# Mutating a nanobody against the RelE/StbE replicon stabilization toxin

Target, RelE/StbE replicon stabilization toxin: MEITPLSDFQIAETQTFQKAKTKLDDKLYKKITNIAYPQLRINPFFGHNIKKLKGEFEGVYRYRFGNYRLFYTIEKEKIIVAILDIKHRQKAYD

Starting nanobody, numbered sequentially along the chain: EVQLVESGGGLVQPGRSLTLSCAASGFDFILSSMGWYRQAPGKQRELVAAILVLSTKYADSVKGRFTISRDNAKNSIYLQMNSLRPEDTALYYCALAVLELDDDSDYQKKYWGQGTQVTVSS

Here is the predicted structure of the unmutated complex.
């Protein structure tokens, strides 16, 4: 009998994020997977870069990563962090 | 610039149906919330139905009669209004909520259309 230890949270990339991802360069995506995802696996609820959104976006969390904001939800019962979208800060659109 | 254009309003008899449409343009945030609000004369604007990021909400007075839907390819939402009643008479507004991203805070920015009139009368 093999006993596999439970990981904290698993990252699941949604179809919406998969579309947004095609517009990111590989270097940025590697930073997301190497820096942001490990932090989210350990604690997606709280952190220096994490904010829980309110109002029309209730239940959505935002991870600040340089000039980008990574948006996700947490499926507590399944221990999953679902990655919804990534946006560049609006000041960068100038 | 963001634009919201409503259509599909009109005068109908009680018990009939209407479909409202709202086309949005001038933004390219994928993560957004869209919905319908209404305002009758002398009353405050109230939520009718909204497709939020994680859920769909309906006002209690329209549940089971109205259905909101969204076509992301056309940046459009629709409101199917069945079994219309005189109390549904109002100016119906399309609304769009997006996040405005800042270094230290994120703000919701809400945009409104000009409205389409729905009148339910004998």
């Amino acid at each position: 009998m093999e006993i596999t230890p439970l990981s904290d949270f698993q990252i699941a990339e949604t179809q919406t994020f998969q579309k947004a991802k095609t517009k990111l360069d590989d270097k940025l995506y590697k930073k997301i997977t190497n820096i942001a995802y490990p932090q989210l696996r350990i604690n997606p609820f709280f952190g220096h870069n994490i904010k829980k959104l309110k109002g029309e976006f209730e239940g959505v969390y935002r991870y600040r990563f340089g000039n980008y904001r990574l948006f996700y939800t947490i499926e507590k019962e399944k221990i999953i962090v679902a990655i919804l979208d990534i946006k560049h800060r609006q000041k960068a659109y100038d | 610039e963001v634009q919201l254009v409503e259509s599909g309003g009109g005068l109908v008899q009680p018990g009939r149906s209407l479909t409202l449409s709202c086309a949005a343009s001038g933004f390219d945030f994928i993560l957004s919330s869209m919905g319908w609000y209404r305002q009758a004369p002398g009353k405050q604007r109230e939520l009718v139905a909204a497709i939020l990021v994680l859920s769909t909400k309906y006002a209690d007075s329209v549940k089971g009669r109205f259905t909101i839907s969204r076509d992301n390819a056309k940046n459009s939402i629709y409101l199917q209004m069945n079994s219309l009643r005189p109390e549904d008479t109002a100016l119906y507004y399309c609304a769009l909520a997006v996040l405005e991203l800042d270094d230290d805070s994120d703000y919701q920015k809400k945009y409104w259309g000009q409205g389409t009139q729905v009148t339910v009368s004998s």

All structures and binding effects described here are computed predictions, not laboratory measurements.

## Variant 1

Problem: How does p.Ser33Thr + p.Asp106Leu, in CDR1 and CDR3, compare with the starting binder?

Solution: The modelled interaction is about as strong, so neither mutation is kept. Thr33 preserves serine's hydrogen bond to target Glu56. Leu106 trades a salt bridge with target Arg62 for packing against Leu53, Arg62 and Phe71, apparently an even exchange.

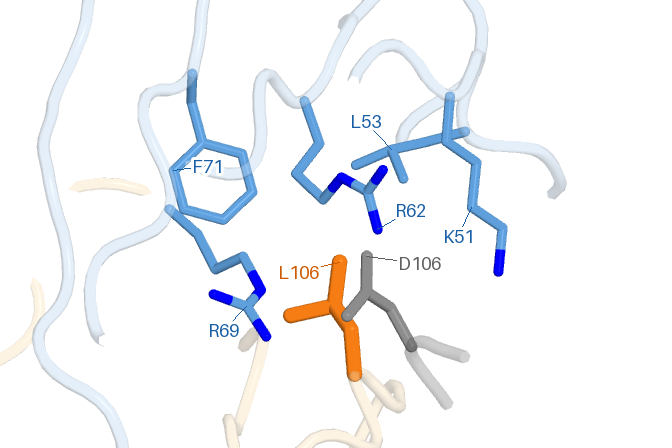
Mutation p.Asp106Leu near target Leu53, Arg62 and Phe71, with the old side chain gray, the new one orange and target residues blue. The close-ups each come from a single predicted structure, whose polar contacts are dashed; some don't hold up in repeat predictions, and the text doesn't count them.

## Variant 2

Problem: What does p.Asp103Tyr do in CDR3?

Solution: Predicted binding holds steady, and the starting design stays. Tyrosine still lies against target Arg89 but cannot form aspartate's salt bridge, which suggests that this charge pair is dispensable.

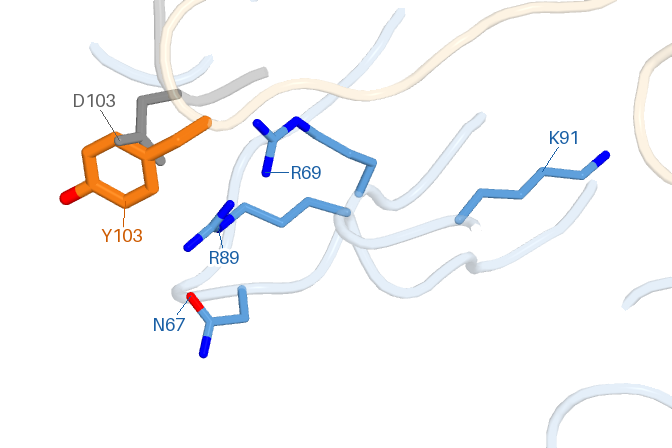
Mutation p.Asp103Tyr beside target Arg69 and Arg89.

## Variant 3

Problem: What follows from p.Leu31Gln in CDR1?

Solution: The modelled interaction gets far weaker, and the mutation is dropped. Leu31 rested against target Phe71, whereas with glutamine the binder cannot be placed reliably. A polar amide probably suits this hydrophobic surface poorly.

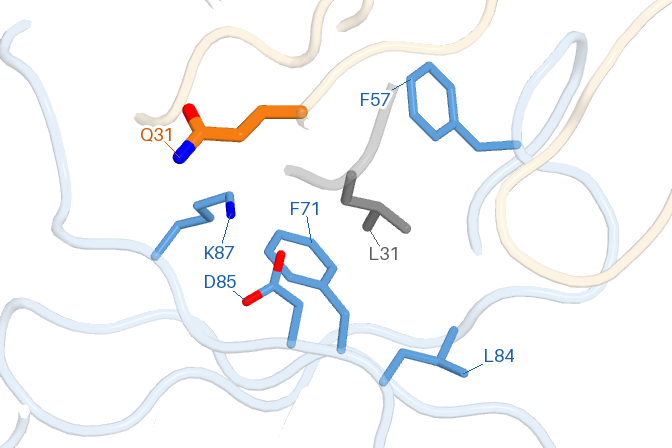
Mutation p.Leu31Gln with target Phe57, Phe71 and Leu84.

## Variant 4

Problem: How does the CDR3 pair p.Leu101Ile + p.Asp106Glu fare?

Solution: Modelled strength hardly moves, so the pair is set aside. Ile101 keeps leucine's partners. The longer Glu106 forms salt bridges with target Lys51 and Arg69 as well as Arg62, but binder Gln108 loses its hydrogen bond to the target's Lys54 backbone, perhaps offsetting the gain.

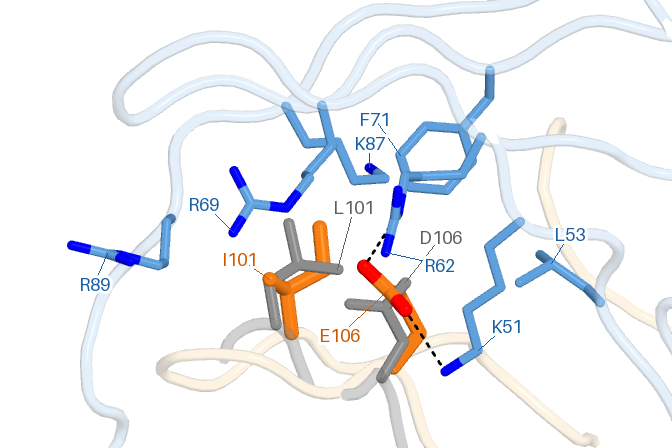
Mutations p.Leu101Ile + p.Asp106Glu among target Lys51, Arg62, Arg69 and Lys87.

## Variant 5

Problem: What is the effect of p.Leu52Asp + p.Glu100Ala, in CDR2 and CDR3?

Solution: The modelled interaction is essentially unchanged, and neither is kept. Asp52 sits against target Glu56 as leucine did, while binder position 100 still has no stable partner. Target Glu56 loses its hydrogen bond with binder Ser33 and gains one with Gln108, which may compensate.

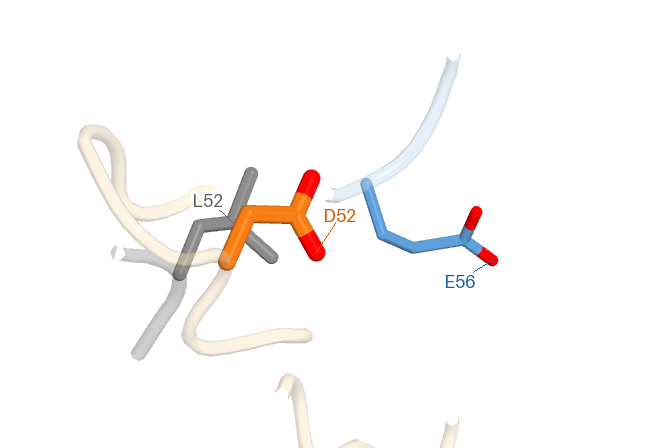
Mutation p.Leu52Asp next to target Glu56.

## Variant 6

Problem: What happens with p.Glu100Gln alone?

Solution: Predicted strength stays level, leaving the start as the best design so far. The uncharged Gln100 only grazes target Gln90. Binder Leu101 gains a backbone hydrogen bond with that residue, to no evident benefit.

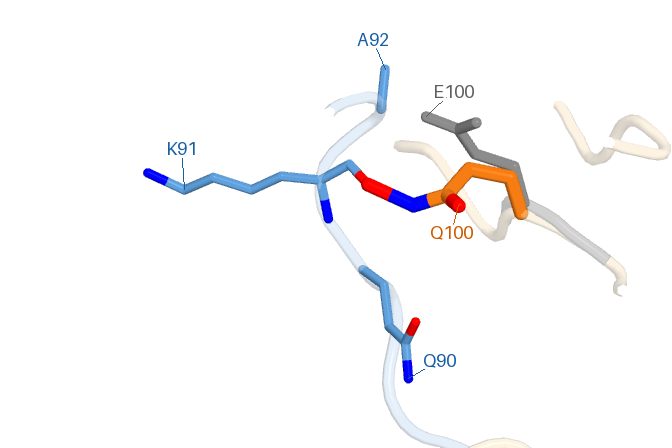
Mutation p.Glu100Gln near target Gln90, Lys91 and Ala92.

## Variant 7

Problem: How does p.Leu31Ile + p.Ala97Thr, in CDR1 and CDR3, compare?

Solution: The modelled interaction gets stronger, and both mutations are carried forward. Ile31 extends hydrophobic contact from target Phe71 to Phe57 and Leu84. Thr97 brings a hydroxyl that alanine lacks, hydrogen-bonding to target Glu56 while also meeting Phe57. Either mutation, or both, could account for the gain.

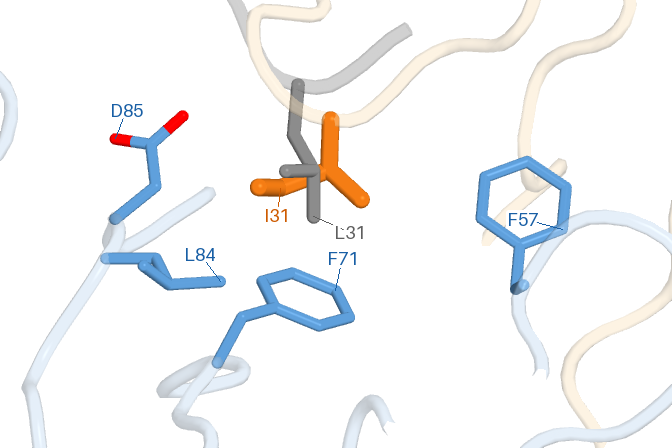
Mutation p.Leu31Ile among target Phe57, Phe71 and Leu84.

## Variant 8

Problem: What does adding p.Leu99Ile in CDR3 do to the best design so far?

Solution: It strengthens the modelled interaction and is kept. Ile99 retains target Phe57 and Phe71 but leaves Leu53. Nearby, a backbone hydrogen bond forms between binder Asp103 and target Arg89, while one between binder Asp102 and target Arg69 disappears. Branching closer to the backbone may seat the loop better, though the contacts alone do not settle this.

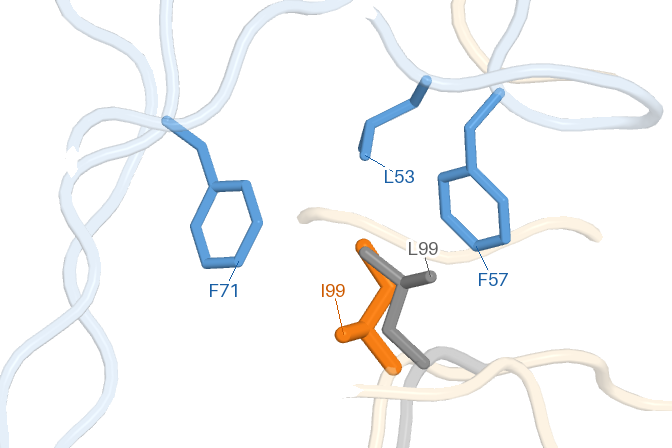
Mutation p.Leu99Ile with target Leu53, Phe57 and Phe71.

## Variant 9

Problem: What results from the aromatic pair p.Val98Trp + p.Ile99Phe?

Solution: A much weaker modelled interaction rules the pair out. The binder adopts a different pose, with Trp98 against target Leu53 and Phe99 lacking isoleucine's contacts with target Phe57 and Phe71. One or both rings may be too bulky for the earlier fit.

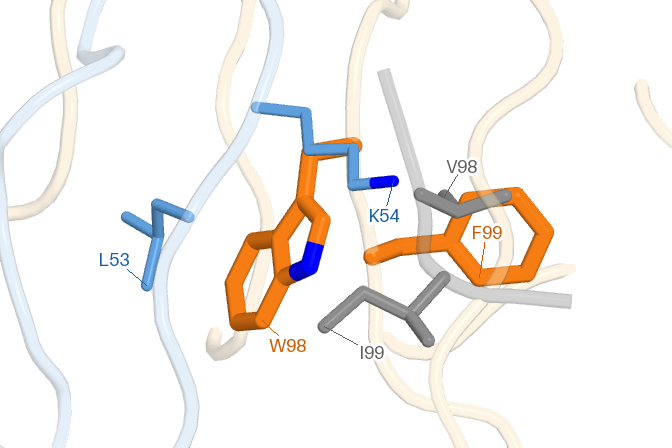
Mutations p.Val98Trp + p.Ile99Phe near target Leu53 and Lys54, with the old binder laid onto the new pose.

## Variant 10

Problem: How does CDR3 respond to p.Ile99Thr + p.Asp104Gly?

Solution: The modelled interaction weakens sharply, and both are discarded. The smaller, more polar Thr99 keeps target Phe57 but loses Phe71. Gly104 gives up a light touch on target Arg64, and binder Asp103 loses its backbone bond to target Arg89. Reduced packing or a looser loop could be responsible.

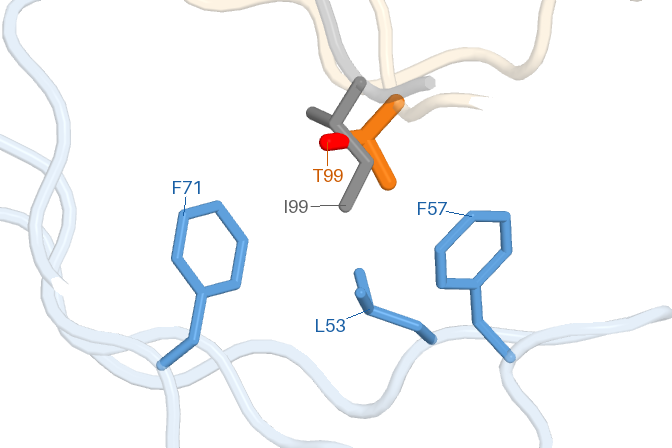
Mutation p.Ile99Thr beside target Phe57 and Phe71.

## Variant 11

Problem: What does p.Ser33Lys + p.Thr97His do?

Solution: It makes the modelled interaction far weaker and is not kept. Lys33 forms a salt bridge with target Glu56, but the hydrogen bonds from both small hydroxyl side chains vanish. Binder Val53 also leaves target Phe57 and Val60, suggesting that the larger residues crowd the site.

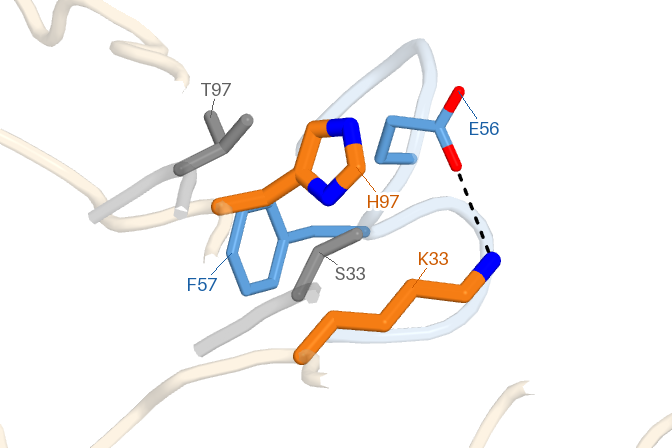
Mutations p.Ser33Lys + p.Thr97His at target Glu56 and Phe57.

## Variant 12

Problem: How does p.Val53Pro + p.Thr97Val, in CDR2 and CDR3, fare?

Solution: The modelled interaction gets weaker, so neither is retained. Pro53 holds target Phe57 but loses Val60. Val97 resembles threonine in shape yet has no hydroxyl to bond with target Glu56. Either loss could matter.

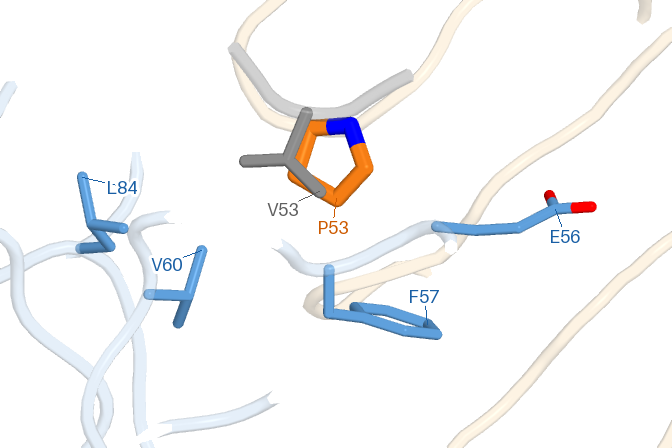
Mutation p.Val53Pro near target Phe57 and Val60.

## Variant 13

Problem: What comes of p.Phe29Ala + p.Leu54Lys, in CDR1 and CDR2?

Solution: Predicted binding is much the same, and the pair is left behind. Binder Phe29 had no lasting target contact to lose. Lys54 stays against target Gly59 and exchanges Val60 for Thr73, its long carbon chain perhaps standing in for leucine.

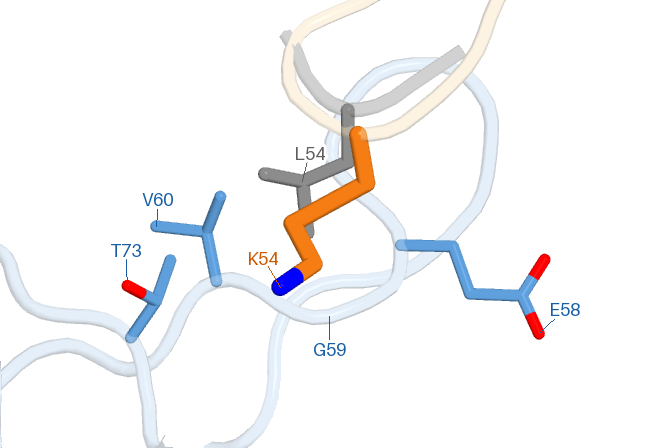
Mutation p.Leu54Lys with target Gly59, Val60 and Thr73.

## Variant 14

Problem: What is the effect of p.Asp103Gly in CDR3?

Solution: There is no appreciable change in modelled strength, so the best design so far stands. Gly103 keeps the backbone hydrogen bond to target Arg89, a contact that needs no binder side chain.

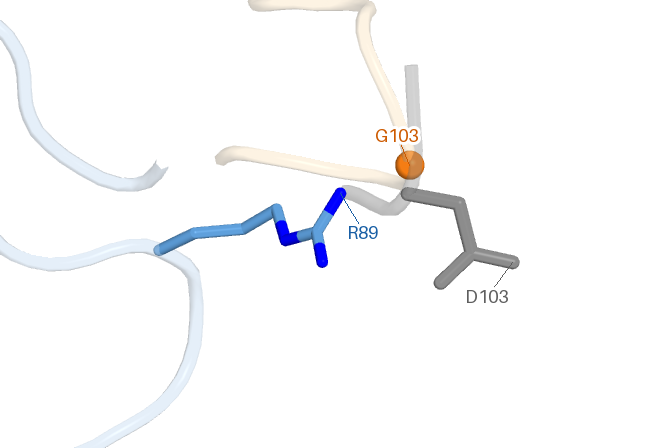
Mutation p.Asp103Gly beside target Arg89.

## Variant 15

Problem: What happens with p.Lys110His, late in CDR3?

Solution: The modelled interaction weakens, and lysine stays. Lys110 formed a salt bridge with target Glu56, which histidine only brushes, probably because it is shorter and mostly uncharged.

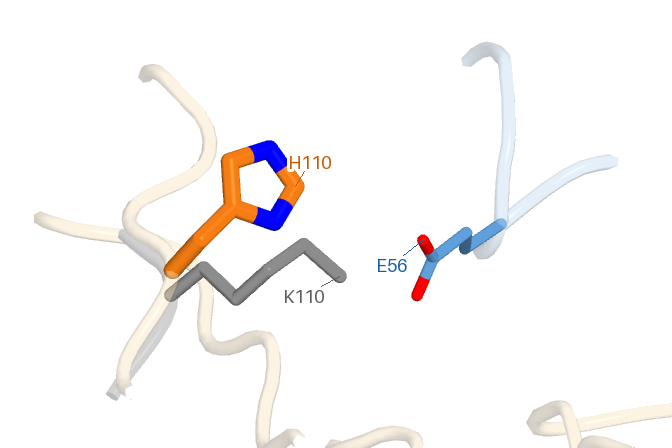
Mutation p.Lys110His next to target Glu56.

## Variant 16

Problem: How does the combination p.Leu101Ile + p.Asp103Gly compare?

Solution: It gives a stronger modelled interaction and becomes the best design so far. Ile101 keeps target Arg69, Lys87 and Arg89 but leaves His88, and Gly103 makes only light contact. Backbone hydrogen bonds appear from binder Ile99 to target Lys87 and from binder Asp104 to target Arg69. The same mutations brought no gain in variants 4 and 14, so they may reshape the loop together.

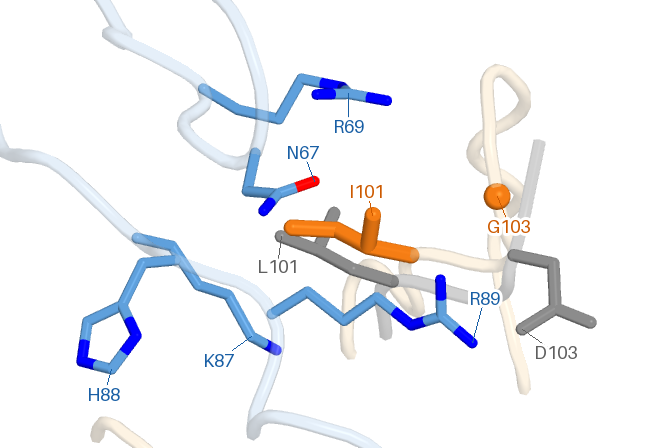
Mutations p.Leu101Ile + p.Asp103Gly among target Arg69, Lys87, His88 and Arg89.

## Variant 17

Problem: What does p.Val98Ile + p.Ile99Thr do to this design?

Solution: The modelled interaction stays comparable, and neither is adopted. Ile98 only skims the target. Thr99 loses target Phe57 but keeps the Lys87 backbone bond and, unlike in variant 10, contact with Phe71, which may explain why it is tolerated here.

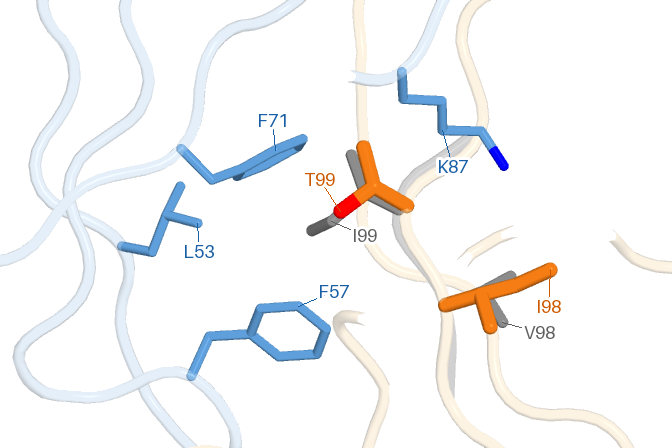
Mutations p.Val98Ile + p.Ile99Thr near target Phe57, Phe71 and Lys87.

## Variant 18

Problem: What follows from p.Ser33Arg + p.Ile99Leu?

Solution: The modelled interaction becomes much weaker, and both are rejected. Leu99 keeps isoleucine's partners and adds target Leu53. Arg33 replaces the hydrogen bond to target Glu56 with a salt bridge, the binder shifts, and its Val53 leaves target Phe57 and Val60. The resemblance to variant 11 points to bulk at position 33, although neither variant isolates it.

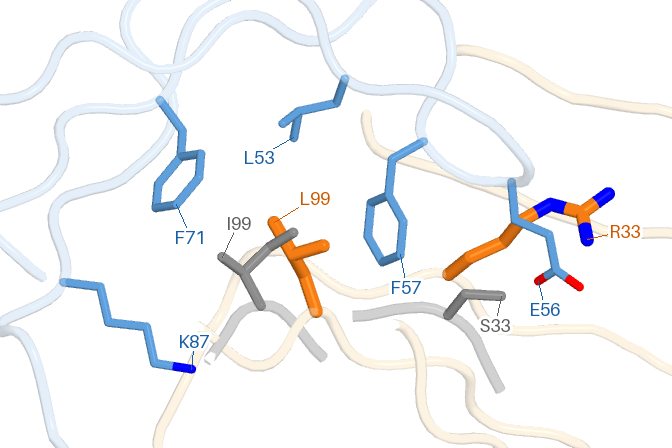
Mutations p.Ser33Arg + p.Ile99Leu with target Glu56, Phe57 and Phe71.

## The resulting design

Variant 16 is the best overall, carrying p.Leu31Ile + p.Ala97Thr + p.Leu99Ile + p.Leu101Ile + p.Asp103Gly. Its modelled interaction is far stronger than the starting design's, and its interface is predicted with moderate confidence.

Final sequence: EVQLVESGGGLVQPGRSLTLSCAASGFDFIISSMGWYRQAPGKQRELVAAILVLSTKYADSVKGRFTISRDNAKNSIYLQMNSLRPEDTALYYCALTVIEIDGDSDYQKKYWGQGTQVTVSS

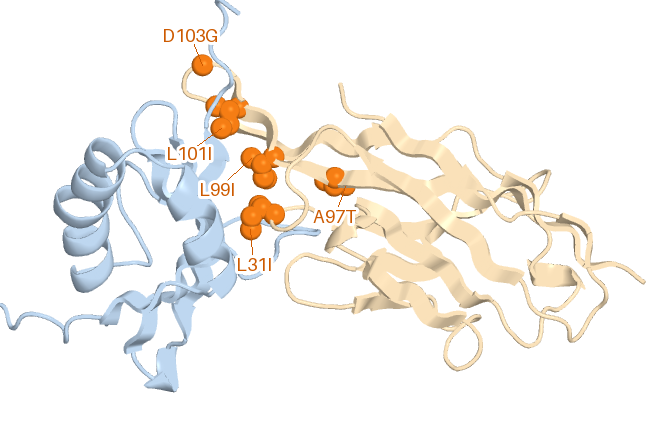
The whole final complex, with the target pale blue, the binder pale orange and side chains that differ from the start as orange spheres.

## What this target wants

The predictions favor medium-sized, branched hydrophobic side chains: binder Ile31 and Ile99 against target Phe57 and Phe71, and binder Val53 against target Phe57 and Val60. Around target Glu56, they favor small hydroxyl residues at binder positions 33 and 97 and lysine at 110.

Along the target's basic surface, the preferred CDR3 pairs Ile101 with Gly103 and makes backbone hydrogen bonds. Binder Asp106 forms salt bridges with target Lys51, Arg62 and Arg69, though earlier variants tolerated other residues there.

The predictions argue against glutamine at binder position 31 and histidine at 110. Less certainly, because the mutations came in pairs, they disfavor long basic residues at 33, aromatics at 98 and 99, proline at 53, loss of the hydroxyl at 97, and Thr99 combined with Gly104. Fit appears to matter more than extra salt bridges.